This handout follows a 72-residue minibinder designed against a 5'-nucleotidase from Pseudomonadota, one of a family of enzymes that remove phosphate from nucleotides. Nobody has measured binding here: the structures and the outcomes alike come from a prediction model.

Target sequence: MRIAFDFDGVIADDSSEQVYKESGLSAFIENEENLANQPANIGPLHKLLKELSTLQKEEIKYQSQNSDYKSRLRLSIVTARNAPAHKRVINSLRAWGIDTINEAFFLGGIEKRRVLEILNPHIFFDDQVTHLEKTADSIASVHIPFGIANKKLDLADQKTPTTADSY

Starting design: NNYDDDLKKIKIYFKPNNEALDELIELFKYLLKRTTDPDLYKILKIIYRKLEKHKKKVELDESLSKIIKKKQ

In silico complex, binder last:
Amino acid sequence: MRIAFDFDGVIADDSSEQVYKESGLSAFIENEENLANQPANIGPLHKLLKELSTLQKEEIKYQSQNSDYKSRLRLSIVTARNAPAHKRVINSLRAWGIDTINEAFFLGGIEKRRVLEILNPHIFFDDQVTHLEKTADSIASVHIPFGIANKKLDLADQKTPTTADSY
Amino acid sequence: NNYDDDLKKIKIYFKPNNEALDELIELFKYLLKRTTDPDLYKILKIIYRKLEKHKKKVELDESLSKIIKKKQ
Repeated sequence: MRIAFDFDGVIADDSSEQVYKESGLSAFIENEENLANQPANIGPLHKLLKELSTLQKEEIKYQSQNSDYKSRLRLSIVTARNAPAHKRVINSLRAWGIDTINEAFFLGGIEKRRVLEILNPHIFFDDQVTHLEKTADSIASVHIPFGIANKKLDLADQKTPTTADSY
Repeated sequence: NNYDDDLKKIKIYFKPNNEALDELIELFKYLLKRTTDPDLYKILKIIYRKLEKHKKKVELDESLSKIIKKKQ
């Protein structure tokens, strides 16, 4: 079973994307380099990825005791982020104890569809409809709406004042 | 309340050939039994229901195709 996730607005909230939308790519890169060692804010599917990673650890443990067992779960990150903004993705996953991710694709300007055609995940999660357009055949593609990524799914972020004029 | 309205906006775009649909359904069924987080449970339940609904559609389409082929 192959499962792929976008990072921003899915695993993390959309606060970094808001910097990009409001101030452009250069401001985004500078912000993410400055915050590279600070875990990203938790998004609506962070806990799903955490539980799947825990399940992968259970598979790894079972396989160590049963050498004929083959791992059934593979997890991938497919993000429009590129270097140097990729560092915060990796550091966030490490800080969250999500250390079982099988592949991470940092695409920059490359369309996600090109990588998704090769990866051929069974399901893919993204917060942007434009990233879901032209997805490869046989991919269940899940749209995670922008409003879900904000305050309502992550009560821990209510302790950080979100004074941005985004809703 | 607004959280429940945003949950209704979750959409799954299915391709005509979803070969892993049964495996996805079983995974999400297992995750629903496993998770204790109520917010994650709501998201998983929506995804699971949409997967099940799509499976019913696929089964109906297959049954109709068999009937049409027998009449030819």

In the starting model, the binder lays a short strand, residues 11 to 13, beside the target's strand at 140 to 144, with backbone hydrogen bonds to Ser141 and His143. Its helix 2 crosses target residues Met1, His122, Leu52 and Leu55, and ends with Arg34 in a salt bridge with Glu58. Helix 3 covers Lys47 and Leu48. Each trial below edits the template, meaning the best design so far.

## Trial 1: the loop before the strand

Q: What's the binding outcome of I10A?

A: A predicted improvement, so Ala10 joins the template. Both Ile10 and Ala10 make only light contact around Val142, His143 and Pro145. The larger change is elsewhere: the pose shifts, and the binder's Tyr3 now hydrogen-bonds to the backbone of Ile42 and packs against Gly43 and Pro44. The smaller side chain may let the binder settle differently, though the contacts don't prove it.

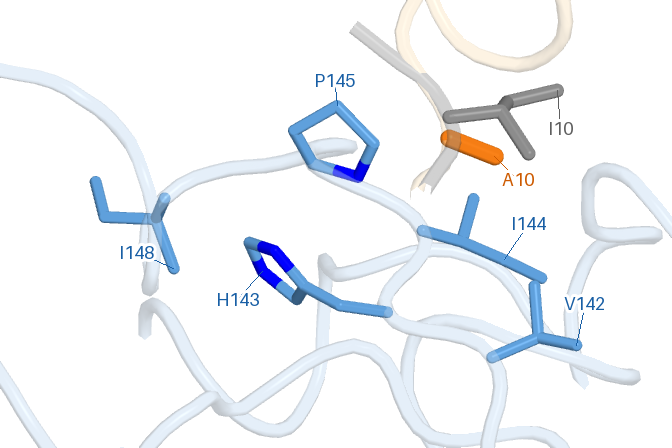
Close-up of I10A, with the old side chain in gray, the new one in orange, and target residues Val142, His143, Ile144, Pro145 and Ile148 in blue. Each close-up shows one of several predicted models, with close polar atoms joined by dashes; only those that persist from model to model count as bonds in the text.

## Trial 2: the N-terminus, helix 2 and helix 3

Q: Say what N1L + R34L + L44A does to the interaction with the target.

A: It is predicted to loosen the interaction, and the template stays. Leu1 gains packing on Ile42, but Leu34 loses the salt bridges Arg34 made with Glu51 and Glu58, and Ala44 gives up a light touch on Leu48. Losing a positive charge opposite two acids is a likely reason, but the three edits can't be separated.

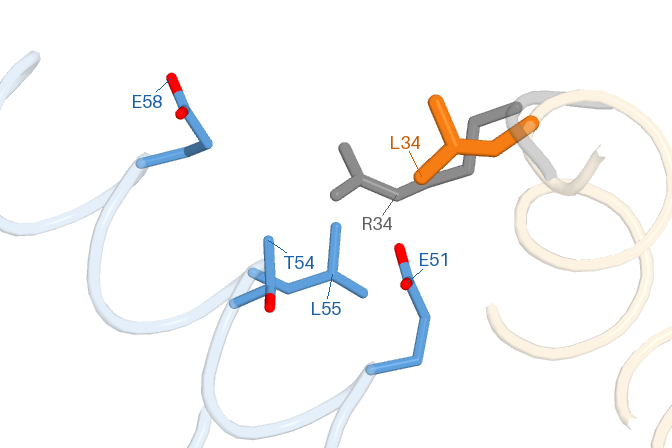
Close-up of R34L beside target residues Glu51, Thr54, Leu55 and Glu58.

## Trial 3: the middle of helix 2

Q: Rate L27F as positive, negative, or null for affinity.

A: Null, most likely, by the model's estimate; the template stays. Leu27 packs on Met1, while Phe27 reaches Met1, Ile3, Leu52, Leu55 and Leu73. Those extra contacts bring no predicted gain, and the contacts alone don't say why.

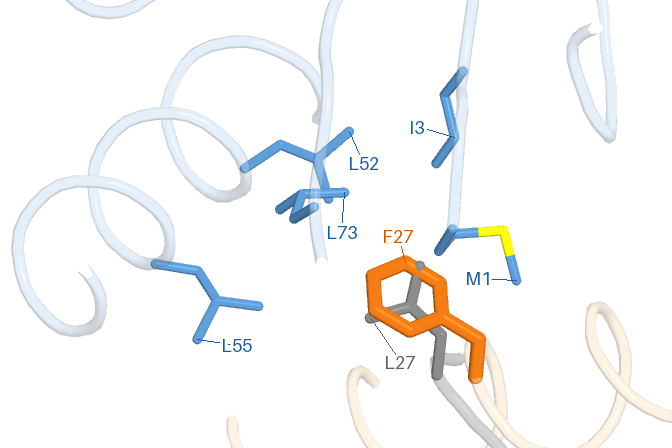
Close-up of L27F beside target residues Met1, Ile3, Leu52, Leu55 and Leu73.

## Trial 4: helix 1 and the loop after helix 2

Q: What's the binding outcome of Y3E + K9I + D37Y?

A: A large predicted reduction; the template stays. Tyr3 had hydrogen-bonded to the backbone of Ile42 and packed on Gly43, Pro44 and Phe146, and Glu3 keeps none of this. Residue 9 touches the target only lightly either way. Tyr37 still packs on Lys47 but can't form the salt bridge Asp37 made. The pose also shifts. Putting a charge in place of an aromatic ring probably hurts at position 3, though the edits came together.

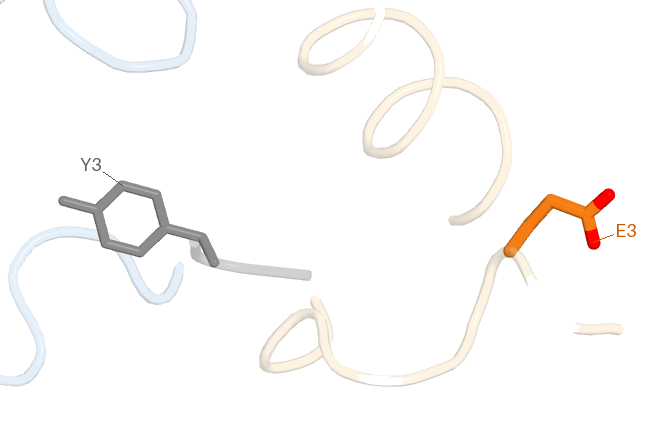
Close-up of Y3E, with the old binder laid onto the new pose; no target residue is close enough to be drawn.

## Trial 5: helix 1, the strand and helix 2

Q: Say what Y3D + I12F + R34K does to the interaction with the target.

A: It is expected to loosen it, and the template stays. Asp3 keeps just a faint contact with Phe146. Phe12 still packs on Val142, as Ile12 did. Lys34 holds the salt bridge with Glu58 but not the one with Glu51. The short, charged Asp is a plausible culprit, since it can't replace the ring of Tyr3, but the trial doesn't isolate it.

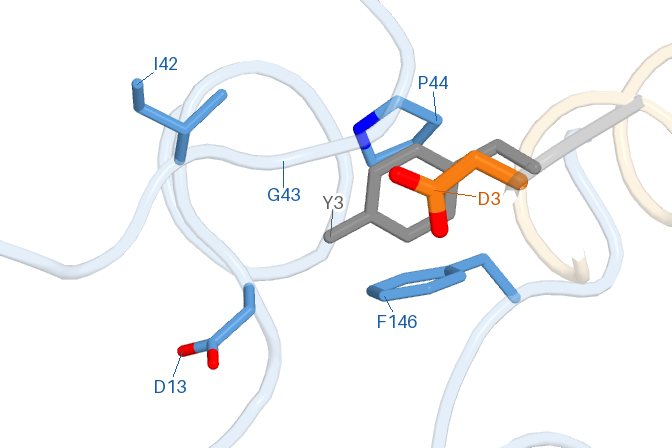
Close-up of Y3D beside target residues Asp13, Ile42, Gly43, Pro44 and Phe146.

## Trial 6: the N-terminus, helix 1 and helix 3

Q: Rate N1S + Y3F + L40Y as positive, negative, or null for affinity.

A: Strongly negative, most likely, according to the prediction; the template stays. Phe3 keeps the packing on Gly43, Pro44 and Phe146 but has no hydroxyl, so the hydrogen bond to the backbone of Ile42 goes. Ser1 loses a light touch on Ile42. Tyr40 packs on Lys47, Leu48 and Glu51, one residue more than Leu40 did. The lost hydrogen bond may contribute, but it hardly accounts for so large a drop.

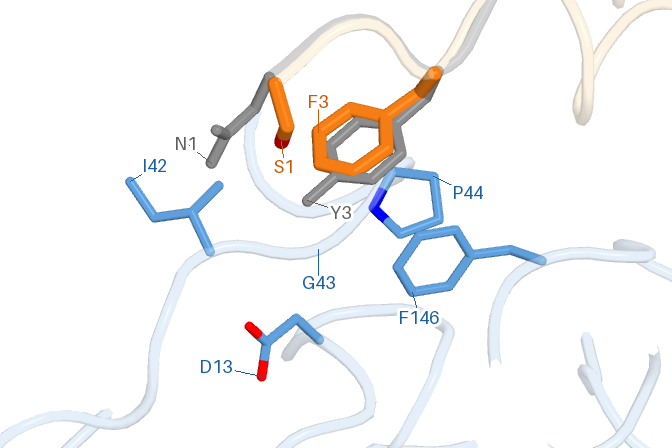
Close-up of Y3F and N1S beside target residues Asp13, Ile42, Gly43, Pro44 and Phe146.

## Trial 7: the start of helix 3

Q: What's the binding outcome of D39E?

A: No meaningful shift is predicted, and the template stays. Asp39 both packs on Lys47 and forms a salt bridge with it; Glu39 keeps only the packing. The negative charge is still near Lys47, which may be why little changes.

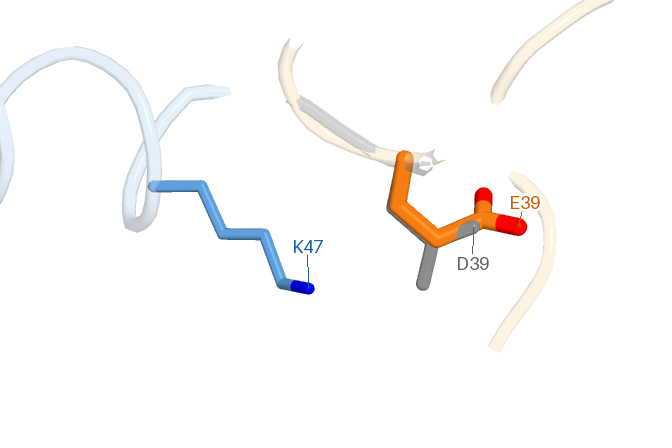
Close-up of D39E beside target residue Lys47.

## Trial 8: the first strand residue

Q: Say what K11T does to the interaction with the target.

A: Nothing notable; the interaction is predicted to hold, and the template stays. The residue's contact is a backbone-to-backbone hydrogen bond with His143, present with either Lys11 or Thr11. Since the side chain takes no part in that bond, swapping it probably matters little.

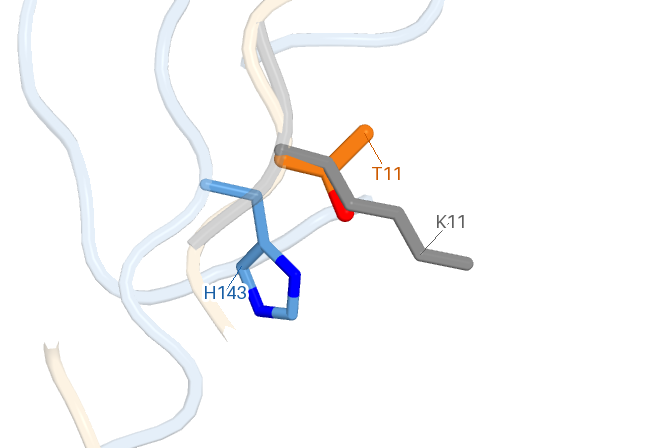
Close-up of K11T beside target residue His143.

## Trial 9: the strand and helix 2

Q: Rate K11D + L31Y + R34K as positive, negative, or null for affinity.

A: Strongly negative, most likely, in the model's view; the template stays. Before the edits, Lys11 bonds through its backbone to His143, Leu31 lightly touches Leu48, Glu51, Leu52 and Leu55, and Arg34 bridges Glu51 and Glu58. The model doesn't place the edited binder reliably, so its new contacts can't be read and no single edit can be blamed.

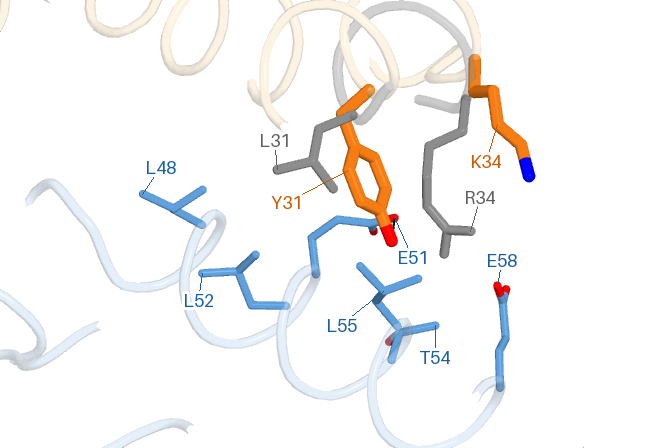
Close-up of L31Y and R34K beside target residues Leu48, Glu51, Leu52, Thr54, Leu55 and Glu58.

## Trial 10: the middle of helix 3

Q: What's the binding outcome of L44Y?

A: A large predicted reduction; the template stays. Leu44 only grazes Leu48, whereas Tyr44 packs on it. The listed contact improves while the outcome falls, so contacts don't explain this result. The bulkier ring may fit poorly here, but that is a guess.

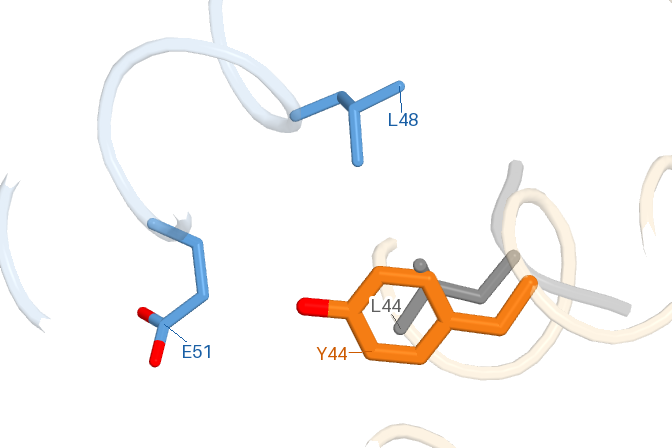
Close-up of L44Y beside target residues Leu48 and Glu51.

## Trial 11: helix 2 and helix 3

Q: Say what A20N + L24F + L40E does to the interaction with the target.

A: It is predicted to loosen it greatly, and the template stays. Asn20 loses Ala20's packing on His122. Phe24 trades Met1 for Ile3 while keeping His122 and Ile123. Glu40 packs on Lys47 and Leu48 and hydrogen-bonds to Leu48's backbone, but no longer packs on Glu51. Elsewhere, Arg34 loses its salt bridge with Glu58. Glu40 also sets a negative charge near Glu51, a possible cost that the trial can't isolate.

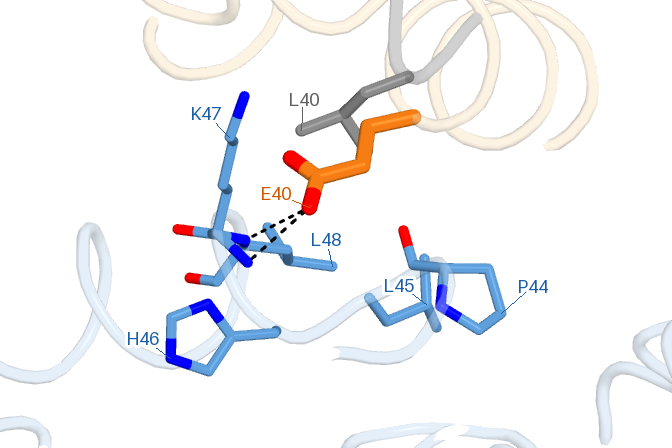
Close-up of L40E, with the old binder laid onto the new pose, beside target residues Pro44, Leu45, His46, Lys47 and Leu48.

## Trial 12: the strand, the next loop and helix 2

Q: Rate Y13E + P16G + A20K as positive, negative, or null for affinity.

A: Positive, most likely, by prediction; all three edits join Ala10 in the template. Glu13 loses Tyr13's packing on Ala136 but keeps the backbone bond with Ser141. Gly16 gains a backbone bond with Asp137, where Pro16 had no steady contact. Lys20 still packs on His122 and adds hydrogen bonds to Asn120 and to the backbones of Pro121 and Ser138. The new polar contacts plausibly help, but credit can't be divided among the edits.

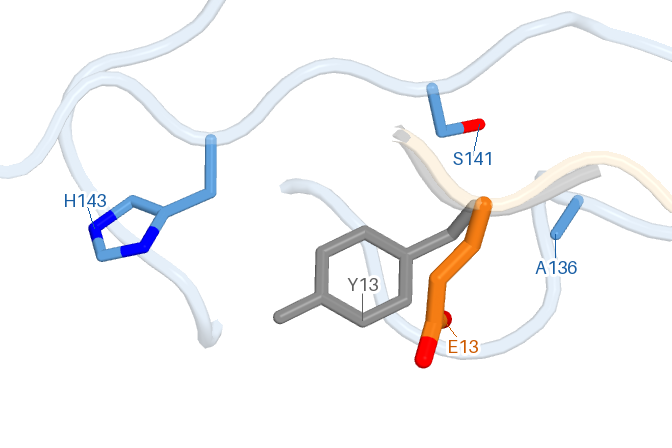
Close-up of Y13E beside target residues Ala136, Ser141 and His143.

## Trial 13: helix 2 again, on the new template

Q: What's the binding outcome of L27F?

A: No meaningful shift is predicted, and the template stays. As in trial 3, Phe27 extends the packing from Met1 to Ile3, Leu52, Leu55 and Leu73. The same edit gives the same result on two templates, so the wider contact appears to add little here.

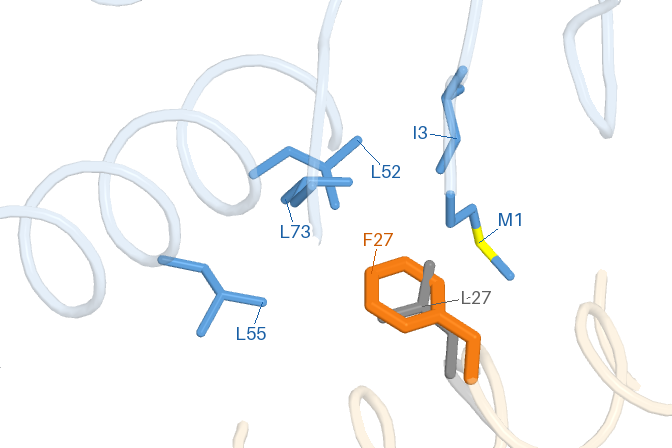
Close-up of L27F on the newer template, beside target residues Met1, Ile3, Leu52, Leu55 and Leu73.

## Trial 14: the inner faces of helices 2 and 3

Q: Say what L27K + L31K + I47E does to the interaction with the target.

A: It is predicted to loosen it greatly, and the template stays. Leu27 had packed on Met1, Leu31 on Leu52 and Ile47 on Phe125. The edited binder has no reliably modelled position, so its contacts can't be compared. Three charges replacing three greasy side chains against greasy target residues is a likely cause.

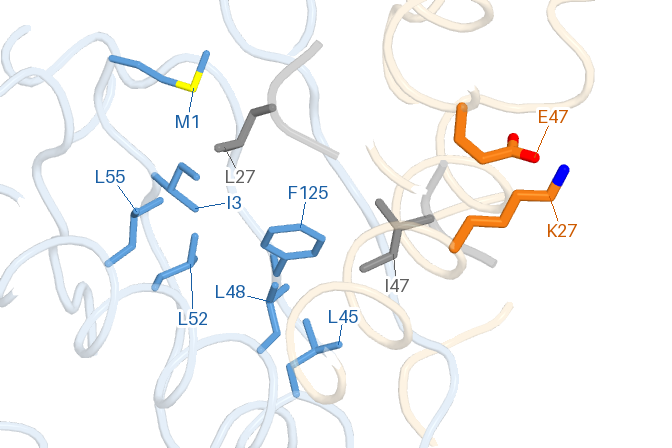
Close-up of I47E and L27K, with the variant laid onto the earlier design's pose, beside target residues Met1, Ile3, Leu45, Leu48, Leu52, Leu55 and Phe125.

## Trial 15: the strand, helix 2 and the loop after it

Q: Rate I12W + K20L + D37W as positive, negative, or null for affinity.

A: Strongly negative, most likely, on the model's reckoning; the template stays. Trp12 still packs on Val142. Leu20 keeps His122 but loses Lys20's hydrogen bonds to Asn120, Pro121 and Ser138. Trp37 packs on Lys50 in place of Asp37's salt bridge with Lys47. Lost polar and charged contacts probably contribute, in shares that can't be told apart.

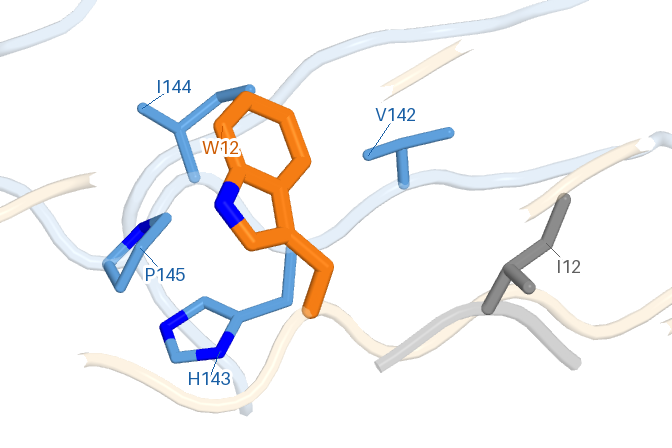
Close-up of I12W, with the old binder laid onto the new pose, beside target residues Val142, His143, Ile144 and Pro145.

## Trial 16: helix 1, the loop and helix 2

Q: What's the binding outcome of K9N + F14Y + Y30F?

A: No meaningful shift is predicted, and the template stays. Asn9 touches Pro145 as lightly as Lys9 did, Tyr14 keeps the packing on Ser138, Ile139 and Ala140, and Phe30 stays on Leu55. Tyr and Phe are similar in size and both aromatic, which probably explains the even result.

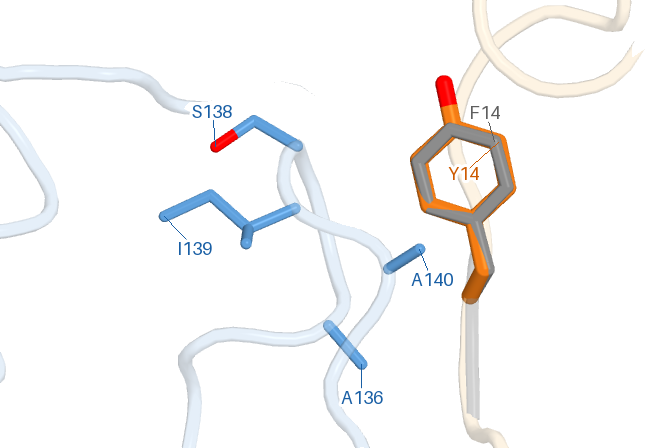
Close-up of F14Y beside target residues Ala136, Ser138, Ile139 and Ala140.

## Trial 17: helix 1, the strand and helix 2

Q: Say what L7E + E13S + E23I does to the interaction with the target.

A: It is predicted to loosen it greatly, and the template stays. Glu7 loses all of Leu7's packing on Pro44, Leu45 and Ile144. Ser13 keeps the backbone bond with Ser141. Ile23 packs on Met1 but gives up Glu23's hydrogen bond with His122. A charge in Leu7's greasy contact is the likeliest problem, though it isn't tested alone.

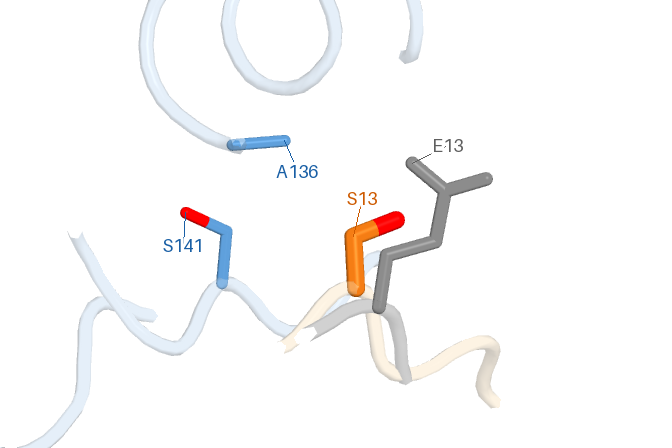
Close-up of E13S beside target residues Ala136 and Ser141.

## Trial 18: the loop, helix 2 and helix 3

Q: Rate F14Y + L27A + L40I as positive, negative, or null for affinity.

A: Null, most likely, as predicted; the template stays. Tyr14, Ala27 and Ile40 keep the contacts of the residues they replace: Ser138, Ile139 and Ala140 for the first, Met1 for the second, Lys47 and Glu51 for the third. Asp37 loses its salt bridge with Lys47, yet the outcome holds. Keeping the side chains uncharged may be enough at these positions.

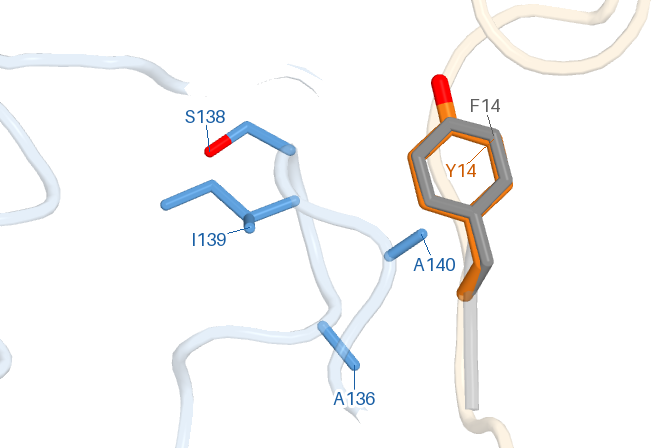
Close-up of F14Y beside target residues Ala136, Ser138, Ile139 and Ala140.

## The final design

The best design is the template from trial 12, carrying I10A + Y13E + P16G + A20K. It is predicted to bind far better than the starting design.

Final design: NNYDDDLKKAKIEFKGNNEKLDELIELFKYLLKRTTDPDLYKILKIIYRKLEKHKKKVELDESLSKIIKKKQ

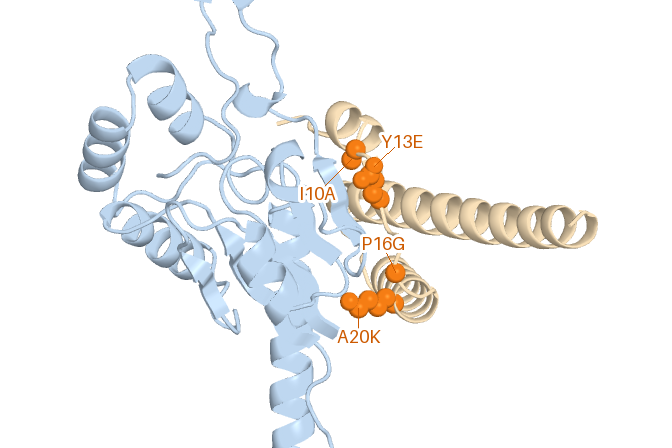
The whole final complex, with the target in pale blue, the binder in pale orange, and the side chains that differ from the start as orange spheres.

## What this target wants from a binder

The predictions favor a strand at binder residues 11 to 13 that bonds through its backbone to His143 and Ser141. Side chains at 11 and 13 look fairly free, although Asp11 appears in one poor combination. Ile12 is best left alone: Phe and Trp keep its packing on Val142, but both sit in losing sets.

Position 3 favors Tyr, which pairs a ring against Gly43, Pro44 and Phe146 with a hydrogen bond to Ile42's backbone. Glu, Asp and Phe all appear in weaker sets, never alone. Greasy side chains suit positions 7, 31 and 47, and charges there are best avoided. Position 27 accepts Leu or Phe, and probably Ala, while Lys appears only in a losing set. Position 40 seems to tolerate Leu or Ile. Position 44 should not become Tyr, the clearest single-edit warning here.

Near the target's acids Glu51 and Glu58, Arg34 is the safest choice. Near Lys47, an acid at 39 suits, whether Asp or Glu; Asp37 is sensible too, though its salt bridge seems dispensable. Lys20, reaching Asn120, Pro121 and Ser138, looks promising, but its benefit is still entangled with Glu13 and Gly16.